Side-chain swaps in a minibinder against an archaeal B12 binding domain protein

Target, a B12 binding domain protein from Archaea: MTSVLLIYPYFNNPHNRSSFRFPPLGLGYIAASLRNAGYDVDILDCTFMKREEALKKAKLAGADVVGIYSIVTMRNDSILFARHLRDSCGLLIAGGPLPSCDPVSFVNDFDVVVKGEGEHAMLELLGAYESGNDLQSVQGIVYRKRDNDRAKFSQNHAY

Starting minibinder: MSILERLKEADKKAELLKKKPSKEDEVVAEWLKKFLREQVKVIKEEKKGDYSMEEIVEIARAFMRVAAKMYGIENSEEMIEEILKELRQ

Here is the predicted structure of the unmutated complex.
Amino acid sequence: MTSVLLIYPYFNNPHNRSSFRFPPLGLGYIAASLRNAGYDVDILDCTFMKREEALKKAKLAGADVVGIYSIVTMRNDSILFARHLRDSCGLLIAGGPLPSCDPVSFVNDFDVVVKGEGEHAMLELLGAYESGNDLQSVQGIVYRKRDNDRAKFSQNHAY
Amino acid sequence: MSILERLKEADKKAELLKKKPSKEDEVVAEWLKKFLREQVKVIKEEKKGDYSMEEIVEIARAFMRVAAKMYGIENSEEMIEEILKELRQ
């Protein structure tokens, strides 16, 4: 059973934290969708953790697939997690509003960017990953192709 | 805008954006419970000195009810009261 870790790399800041912060809805919806499809999914929500603890926990999870959520204020932490985990999982995915808007800046540190809300694209992507199939048919992603020793970008669209 | 007015707005938004899975997912529900347990401590810390404990409890209860609606959590009142017991300590 393919294991998936979904990381929300938000860390509370004493100067900017909000008392009425709600959980990230989209992450929960993706987790439930993947679990319904038969994947072994866990969520690492960093909000109440120290960075060192969260990075250690993420690596110890040993997930086959890691999805990392990012928005503008989380860019540096999302990339920190990607670099920490790059050699310890089989597929490293960026998602959320920032990777959707700026996917090219993420494909250097991630294998794939999932655009938009991501539920459908994640299911197709994981299906292709498990089957060893090419990503060209997966809608709603941006990924870095390797062609000989040259990195290239490819973008698929969801319609 | 007052605290309660902000919570009323969030409640309306949660009802409009709610998705309805056929069954509550236990991983998502456990994550939500852990999140709420910690977040109401943030509410308590920020509001102490300005509000009584009973006022803080009512604010936390309203907050957790909105969050439970956002994720479609059934039978959330038992979870909420468990967390409020802990918060009073």
């Amino acid at each position: 059973m393919t294991s998936v870790l979904l990381i929300y790399p938000y860390f509370n800041n004493p100067h900017n934290r909000s008392s009425f912060r709600f959980p990230p809805l989209g992450l929960g919806y993706i987790a439930a969708s993947l679990r319904n499809a038969g994947y072994d999914v866990d969520i690492l929500d960093c909000t109440f953790m120290k960075r060192e603890e969260a990075l250690k926990k993420a690596k110890l999870a040993g997930a086959d697939v890691v999805g990392i959520y990012s928005i503008v204020t989380m860019r540096n932490d999302s990339i920190l997690f990607a670099r920490h985990l790059r050699d310890s999982c089989g597929l490293l995915i960026a998602g959320g509003p920032l990777p959707s808007c700026d996917p090219v800046s993420f494909v250097n540190d991630f294998d794939v960017v999932v655009k938009g809300e991501g539920e459908h694209a994640m299911l197709e992507l994981l299906g292709a990953y498990e089957s060893g199939n090419d990503l060209q048919s997966v809608q709603g992603i941006v990924y870095r192709k390797r062609d000989n020793d040259r990195a290239k970008f490819s973008q698929n669209h969801a319609y | 805008m007052s605290i309660l007015e902000r919570l009323k707005e969030a409640d309306k938004k949660a009802e409009l954006l709610k998705k309805k899975p056929s069954k509550e997912d236990e991983v998502v529900a456990e994550w939500l419970k852990k999140f709420l347990r910690e977040q109401v401590k943030v509410i308590k810390e920020e509001k102490k000195g300005d509000y009584s404990m009973e006022e803080i409890v009512e604010i936390a209860r309203a907050f957790m009810r909105v969050a439970a609606k956002m994720y479609g959590i059934e039978n959330s009142e038992e979870m909420i009261e468990e967390i409020l017991k802990e918060l009073r300590q």

All structures here are predicted, and each outcome comes from comparing modelled interfaces rather than from measurement.

The first mutant, D25N/K47L, is favored by the calculation over the starting design. In the binder loop before helix 2, D25 forms a salt bridge with the target's R35. The neutral amide of N25 gives that up and hydrogen bonds to the target's N36, still resting against its A32. On helix 2, K47 lies against the target's F20, whereas L47 finds no steady partner. Either swap could account for the gain, and both go into the working design.

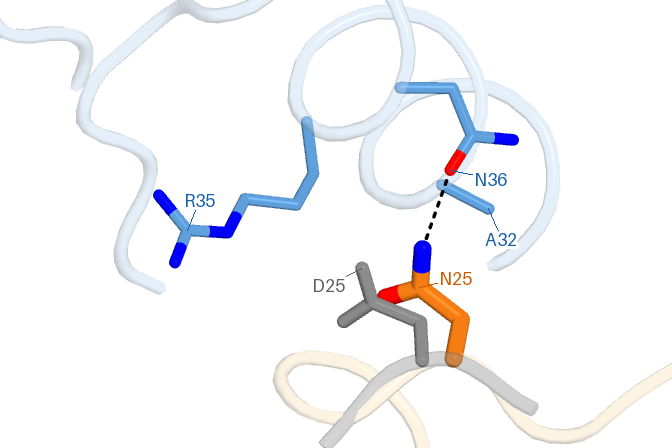
D25N beside target A32, R35 and N36, with the old side chain in gray, the new one in orange and target residues in blue. Each close-up shows one of several predicted models, with close polar atoms joined by dashes; the discussion ignores those that don't recur across predictions.

I3E/W31Y is disfavored by the calculation. The binder's W31, on helix 2, spreads its indole over target P23, P24, L27, G28 and I43 and hydrogen bonds to D45. Tyrosine keeps the bond but no longer reaches L27 or G28. On helix 1, E3 still touches the target's F20, now setting a charge beside an aromatic ring. Both swaps plausibly weaken nonpolar packing.

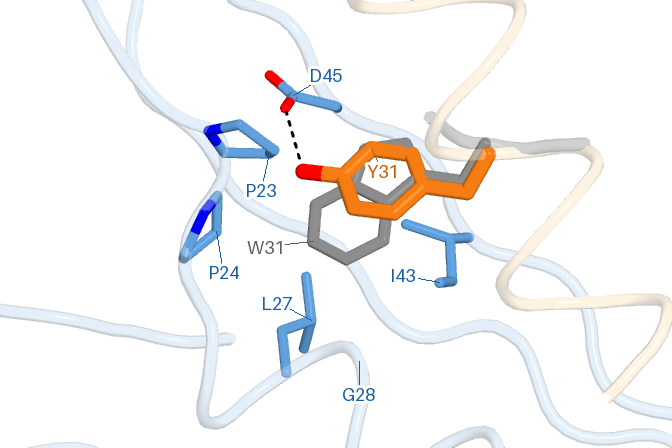
W31Y with target P23, P24, L27, G28, I43 and D45.

The calculation also disfavors F63M/M70I, a pair of swaps on binder helix 3. F63 contacts the target's F20 and F22, but methionine retains only F22. M70 spans the target's F22 and L25, and the shorter, branched isoleucine loses L25. The new side chains are still hydrophobic, so the cost probably lies in shape and reach.

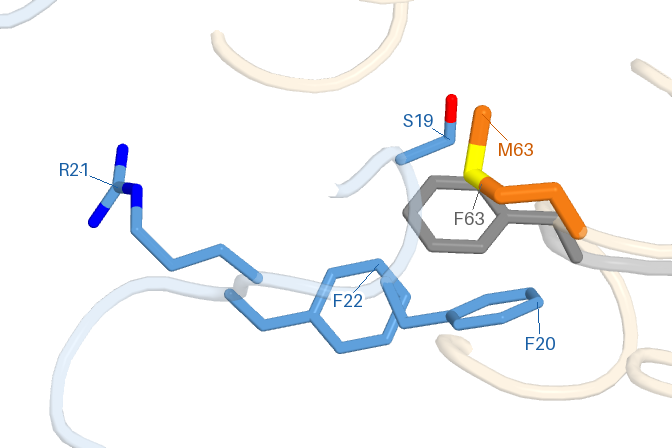
F63M with target S19, F20, R21 and F22.

Next comes L7M/L32V/M70V, which is disfavored. Methionine at binder position 7 keeps the leucine's contact with target F20. Shortening L32 to valine takes it off the target's P23, and V70 touches the target's L25 but leaves F22. Thinner coverage of this nonpolar stretch is a likely explanation, though the swaps cannot be judged separately.

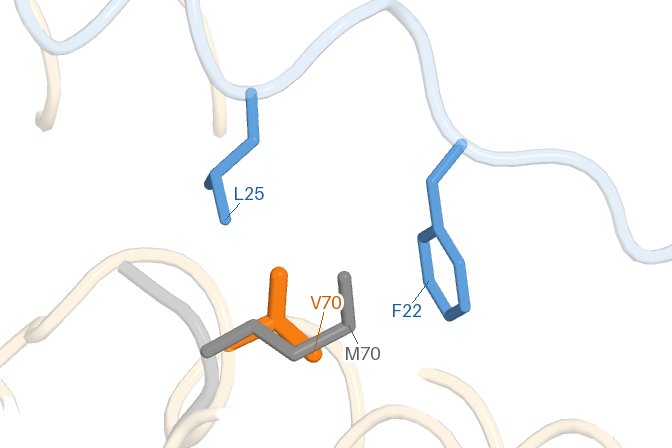
M70V with target F22 and L25.

The mutant L7W/I43V/I59K is strongly disfavored. All three binder positions start out against the target's F20. The bulky W7 moves over to target F22, the smaller V43 keeps F20 but loses S19, and K59 brings a charged group toward the F20 ring. Farther away, the binder's N25 loses its hydrogen bond to target N36, which suggests that the disturbance spreads across the interface.

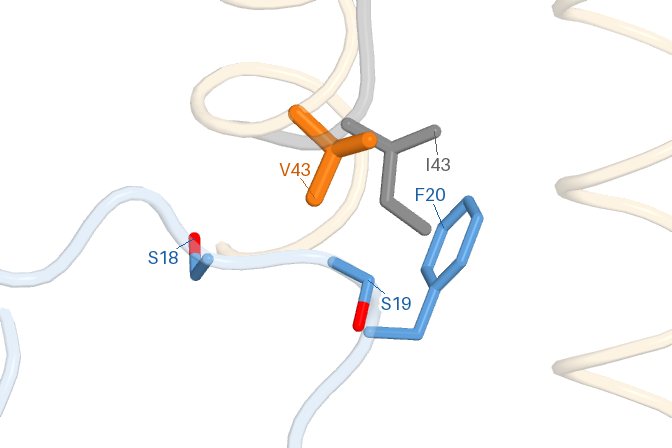
I43V with target S18, S19 and F20.

W31S/I59T/Y71M fares much worse than the working design in the calculation. Serine retains only target I43 from the tryptophan's broad footprint and makes no bond to D45. T59 lets go of target F20. At the end of helix 3, M71 lies on target P23, P24 and L25 without the tyrosine's hydrogen bonds to the backbone. The binder shifts its pose, plausibly because it has lost support at several places at once.

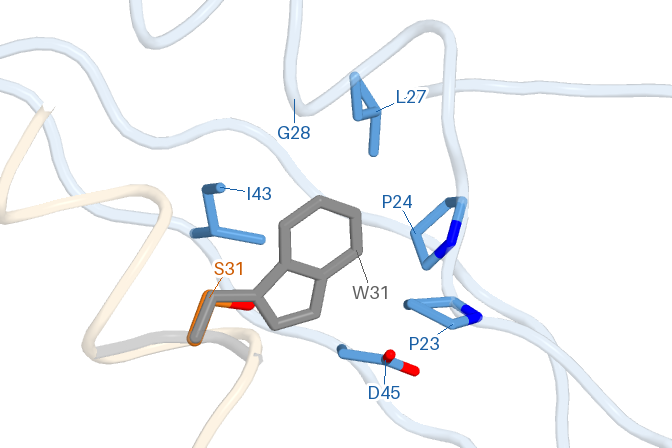
W31S with target P23, P24, L27, G28, I43 and D45.

W31N/E38L is strongly disfavored too. In the working design, W31 covers the target patch around P23 and I43, while the binder's E38 leans on target F48. The mutant cannot be placed on the target with confidence, so its contacts are unknown. A small amide is probably a poor substitute for the indole, although L38 may share the blame.

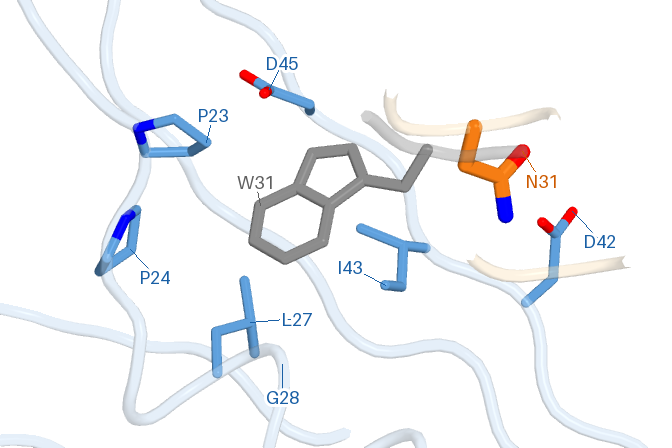
W31N, overlaid on the working design's pose, with target P23, P24, L27, G28, D42, I43 and D45.

The calculation favors F35Y/E46D/Y71F. In the middle of helix 2, Y35 preserves the phenylalanine's packing on target R21, F22, P23 and F48, extends it to T47, and adds hydrogen bonds to R21, including its backbone. Tyrosine suits a site that offers both nonpolar surface and polar partners. The shorter D46 stays against target S19 and gains a hydrogen bond to it, along with a salt bridge to R17. F71 gives up the hydroxyl's bonds to the target backbone and lies on P23, P24 and L25. The individual shares are unknown, and all three swaps join the working design.

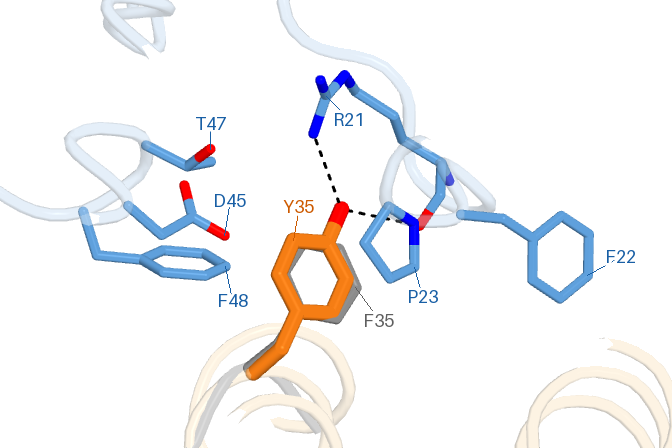
F35Y with target R21, F22, P23, D45, T47 and F48.

With L16Y/P21I/M53E, the calculation shows no real preference, and the working design stays as it is. Binder positions 16 and 53 have no steady target contact before or after. The loop residue P21 rests on target L25, G28 and Y29, of which isoleucine keeps only Y29. The binder's K19 also loses its contacts with target Y29 and E119, so this edge of the interface seems forgiving.

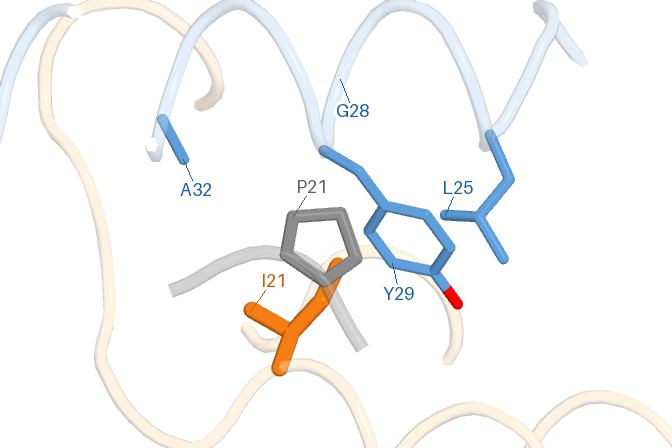
P21I with target L25, G28, Y29 and A32.

L32K/F63T/F71W is heavily disfavored. The original binder residues enclose one target loop, with L32 on P23, F63 on F20 through F22, and F71 on P23 through L25. No reliable pose emerges for the mutant. Adding a charge, removing one ring and enlarging another could each spoil the fit around this largely nonpolar loop.

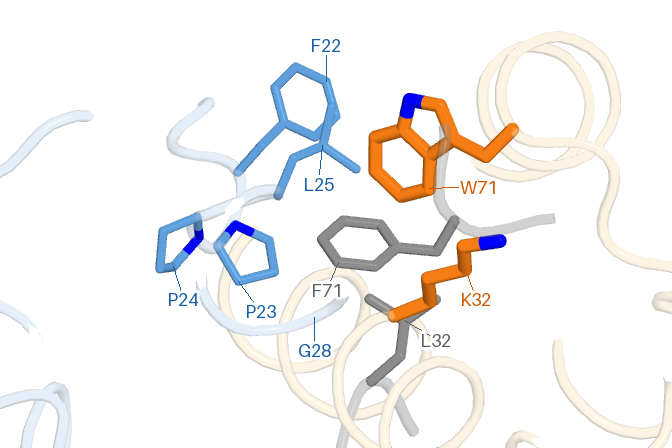
F71W and L32K, overlaid on the working design's pose, with target F22, P23, P24, L25 and G28.

L7F/P21I comes out about even and is not kept. Neither leucine nor phenylalanine at binder position 7 holds a steady target contact here. I21 leaves the proline's site and only grazes target A32, again suggesting that little depends on the proline's packing.

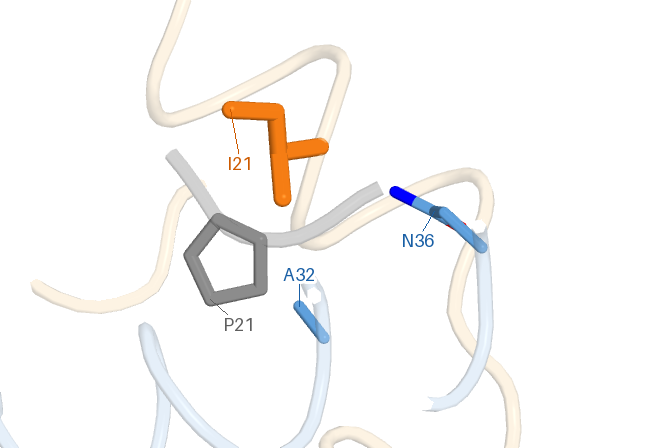
P21I near target A32 and N36, with the earlier binder overlaid on the mutant's pose.

A67V/M70Q is neither favored nor disfavored by the calculation, leaving the working design unchanged. On helix 3, V67 keeps the alanine's contact with target F22 and also reaches P23. Q70 stays on target F22 but loses L25. The valine may offset a loss at position 70, or methionine may matter less than the earlier mutants implied, since each carried other swaps.

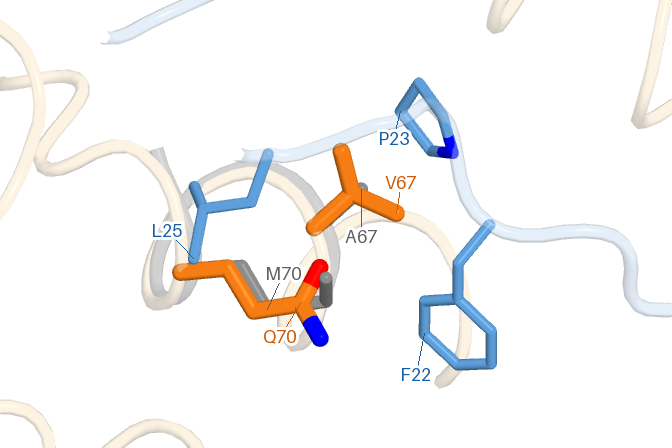
M70Q and A67V with target F22, P23 and L25.

The helix 1 mutant L7F/K12R makes no appreciable difference and is set aside. This time F7 does reach the target's F20, while binder position 12 has no steady contact as lysine or arginine. An added contact in a model does not necessarily improve the outcome.

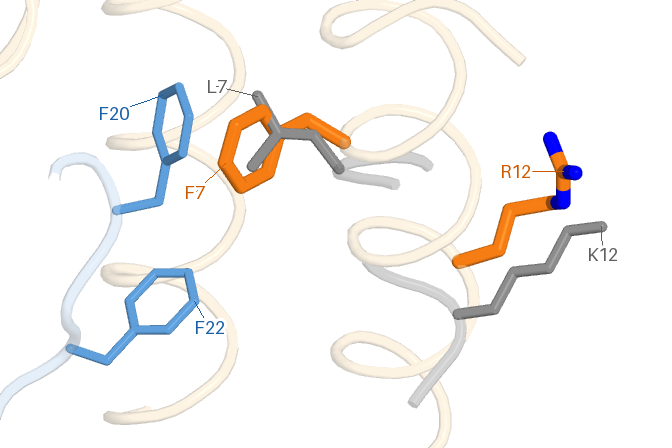
L7F and K12R with target F20 and F22.

The calculation strongly disfavors Q39Y/F63W. From helix 2, the binder's Q39 hydrogen bonds to the target backbone at S18 and S19. Tyrosine replaces those bonds with packing on target F20 and F48. W63 keeps target F20 but loses R21 and F22. The larger rings may crowd the target loop, and backbone groups left without a partner could add to the cost.

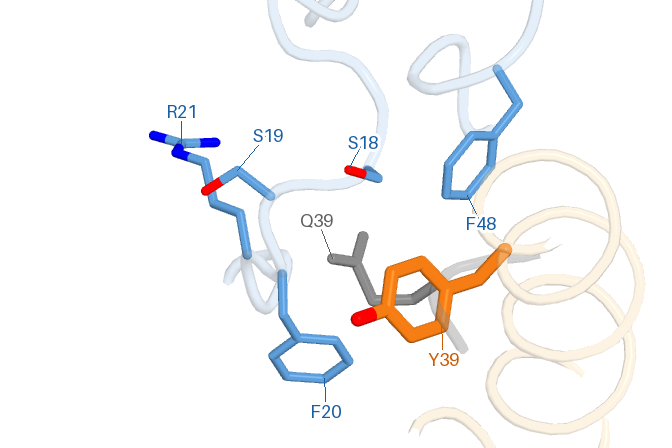
Q39Y with target S18, S19, F20, R21 and F48.

V27A/D46E is disfavored by a wide margin. Near the start of helix 2, V27 touches the target's R35 and I43, and alanine reaches only R35. E46 still hydrogen bonds to target S19 but loses the salt bridge to R17, despite carrying the same charge as aspartate. This fits a preference for the shorter acid, though the lost valine packing may matter as well.

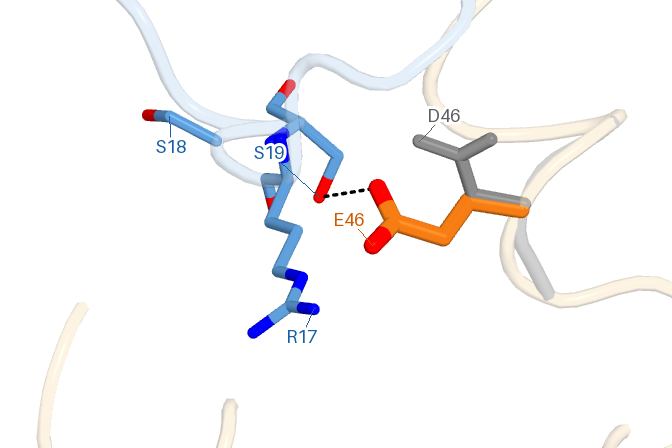
D46E with target R17, S18 and S19.

For L17P/P21I, the outcome is essentially unchanged, and neither swap is carried forward. Binder loop position 17 goes from brushing target L25 to brushing Y29, while I21 settles on target G28, Y29 and A32. The isoleucine has taken a different position in each mutant containing it, with no clear effect in any.

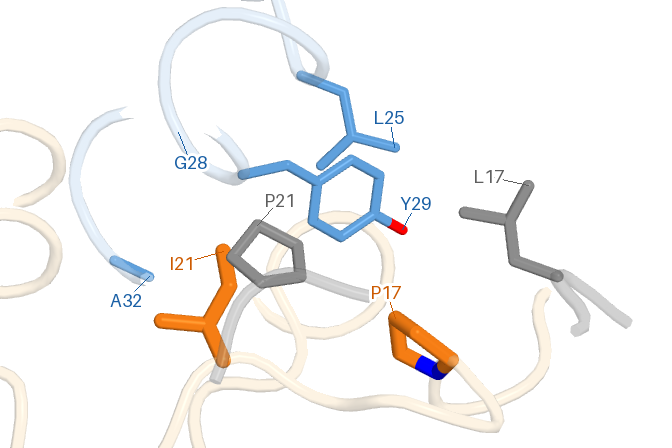
P21I and L17P with target L25, G28, Y29 and A32.

E38R/F71Y is disfavored by the calculation. R38 lies on the target's F48 just as the glutamate does, but with the opposite charge. Y71 regains hydrogen bonds to the target backbone, at P24 and L25, while the binder's L32 loses target P23 and its Y35 loses T47. Either the charge reversal or the altered packing could be responsible, and the restored bonds are not enough to compensate.

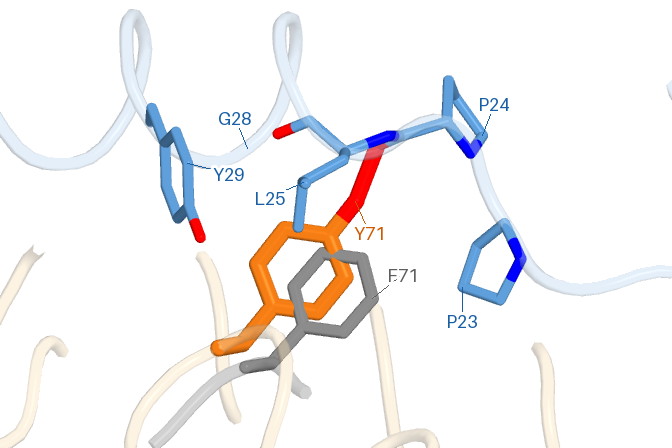
F71Y with target P23, P24, L25, G28 and Y29.

W31Y/Y35H is strongly disfavored. Y31 touches target P23, G28 and I43 but loses P24, L27 and the hydrogen bond to D45. H35 picks up a bond to target D45 and keeps the one to the R21 backbone, yet no longer packs against R21 or F22. Shrinking both rings probably leaves too much of the central patch uncovered.

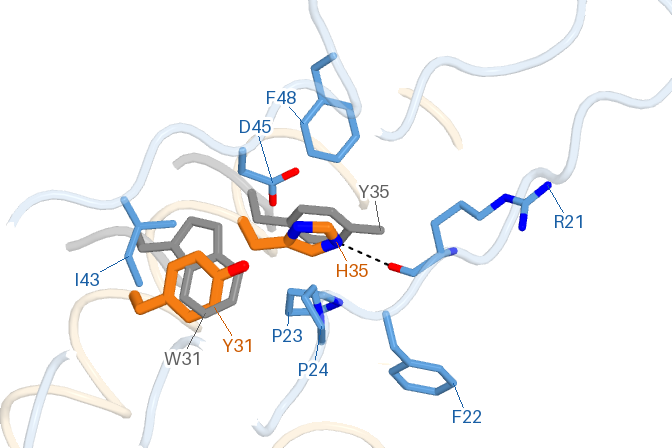
Y35H and W31Y with target R21, F22, P23, P24, I43, D45 and F48.

The best design overall carries D25N/F35Y/E46D/K47L/Y71F. The calculation favors it strongly over the start and predicts its interface with confidence.

Final minibinder: MSILERLKEADKKAELLKKKPSKENEVVAEWLKKYLREQVKVIKEDLKGDYSMEEIVEIARAFMRVAAKMFGIENSEEMIEEILKELRQ

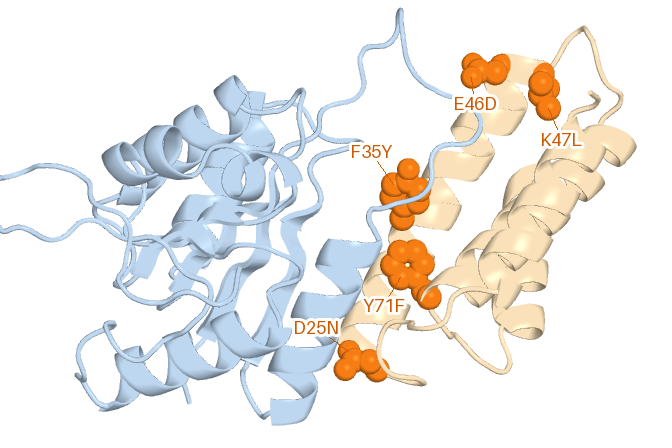
The final complex, with the target in pale blue, the binder in pale orange and side chains that differ from the start as orange spheres.

Against this target, the predictions favor a binder that wraps the loop from F20 to L25 in closely fitted nonpolar side chains. On helix 2, that means tryptophan at 31, covering target P23, P24 and I43 and bonding to D45, with leucine at 32 and tyrosine at 35 to combine packing with hydrogen bonds to target R21. On helix 3, it means phenylalanine at 63 and 71. The binder's I43 and I59 help cover target F20, and its V27 reaches target I43. Around this core, the favored polar residues are N25 facing target N36, Q39 facing the backbone of S18 and S19, and D46 facing R17. Binder positions 12, 16, 17, 21 and 53 appear tolerant of the swaps tried.

Because the swaps always come in groups, these preferences are inferences. The predictions argue against smaller side chains at binder positions 31 and 32, replacing F63, putting charges beside the target's F20 or P23, and trading the backbone bonds of Q39 for bulk.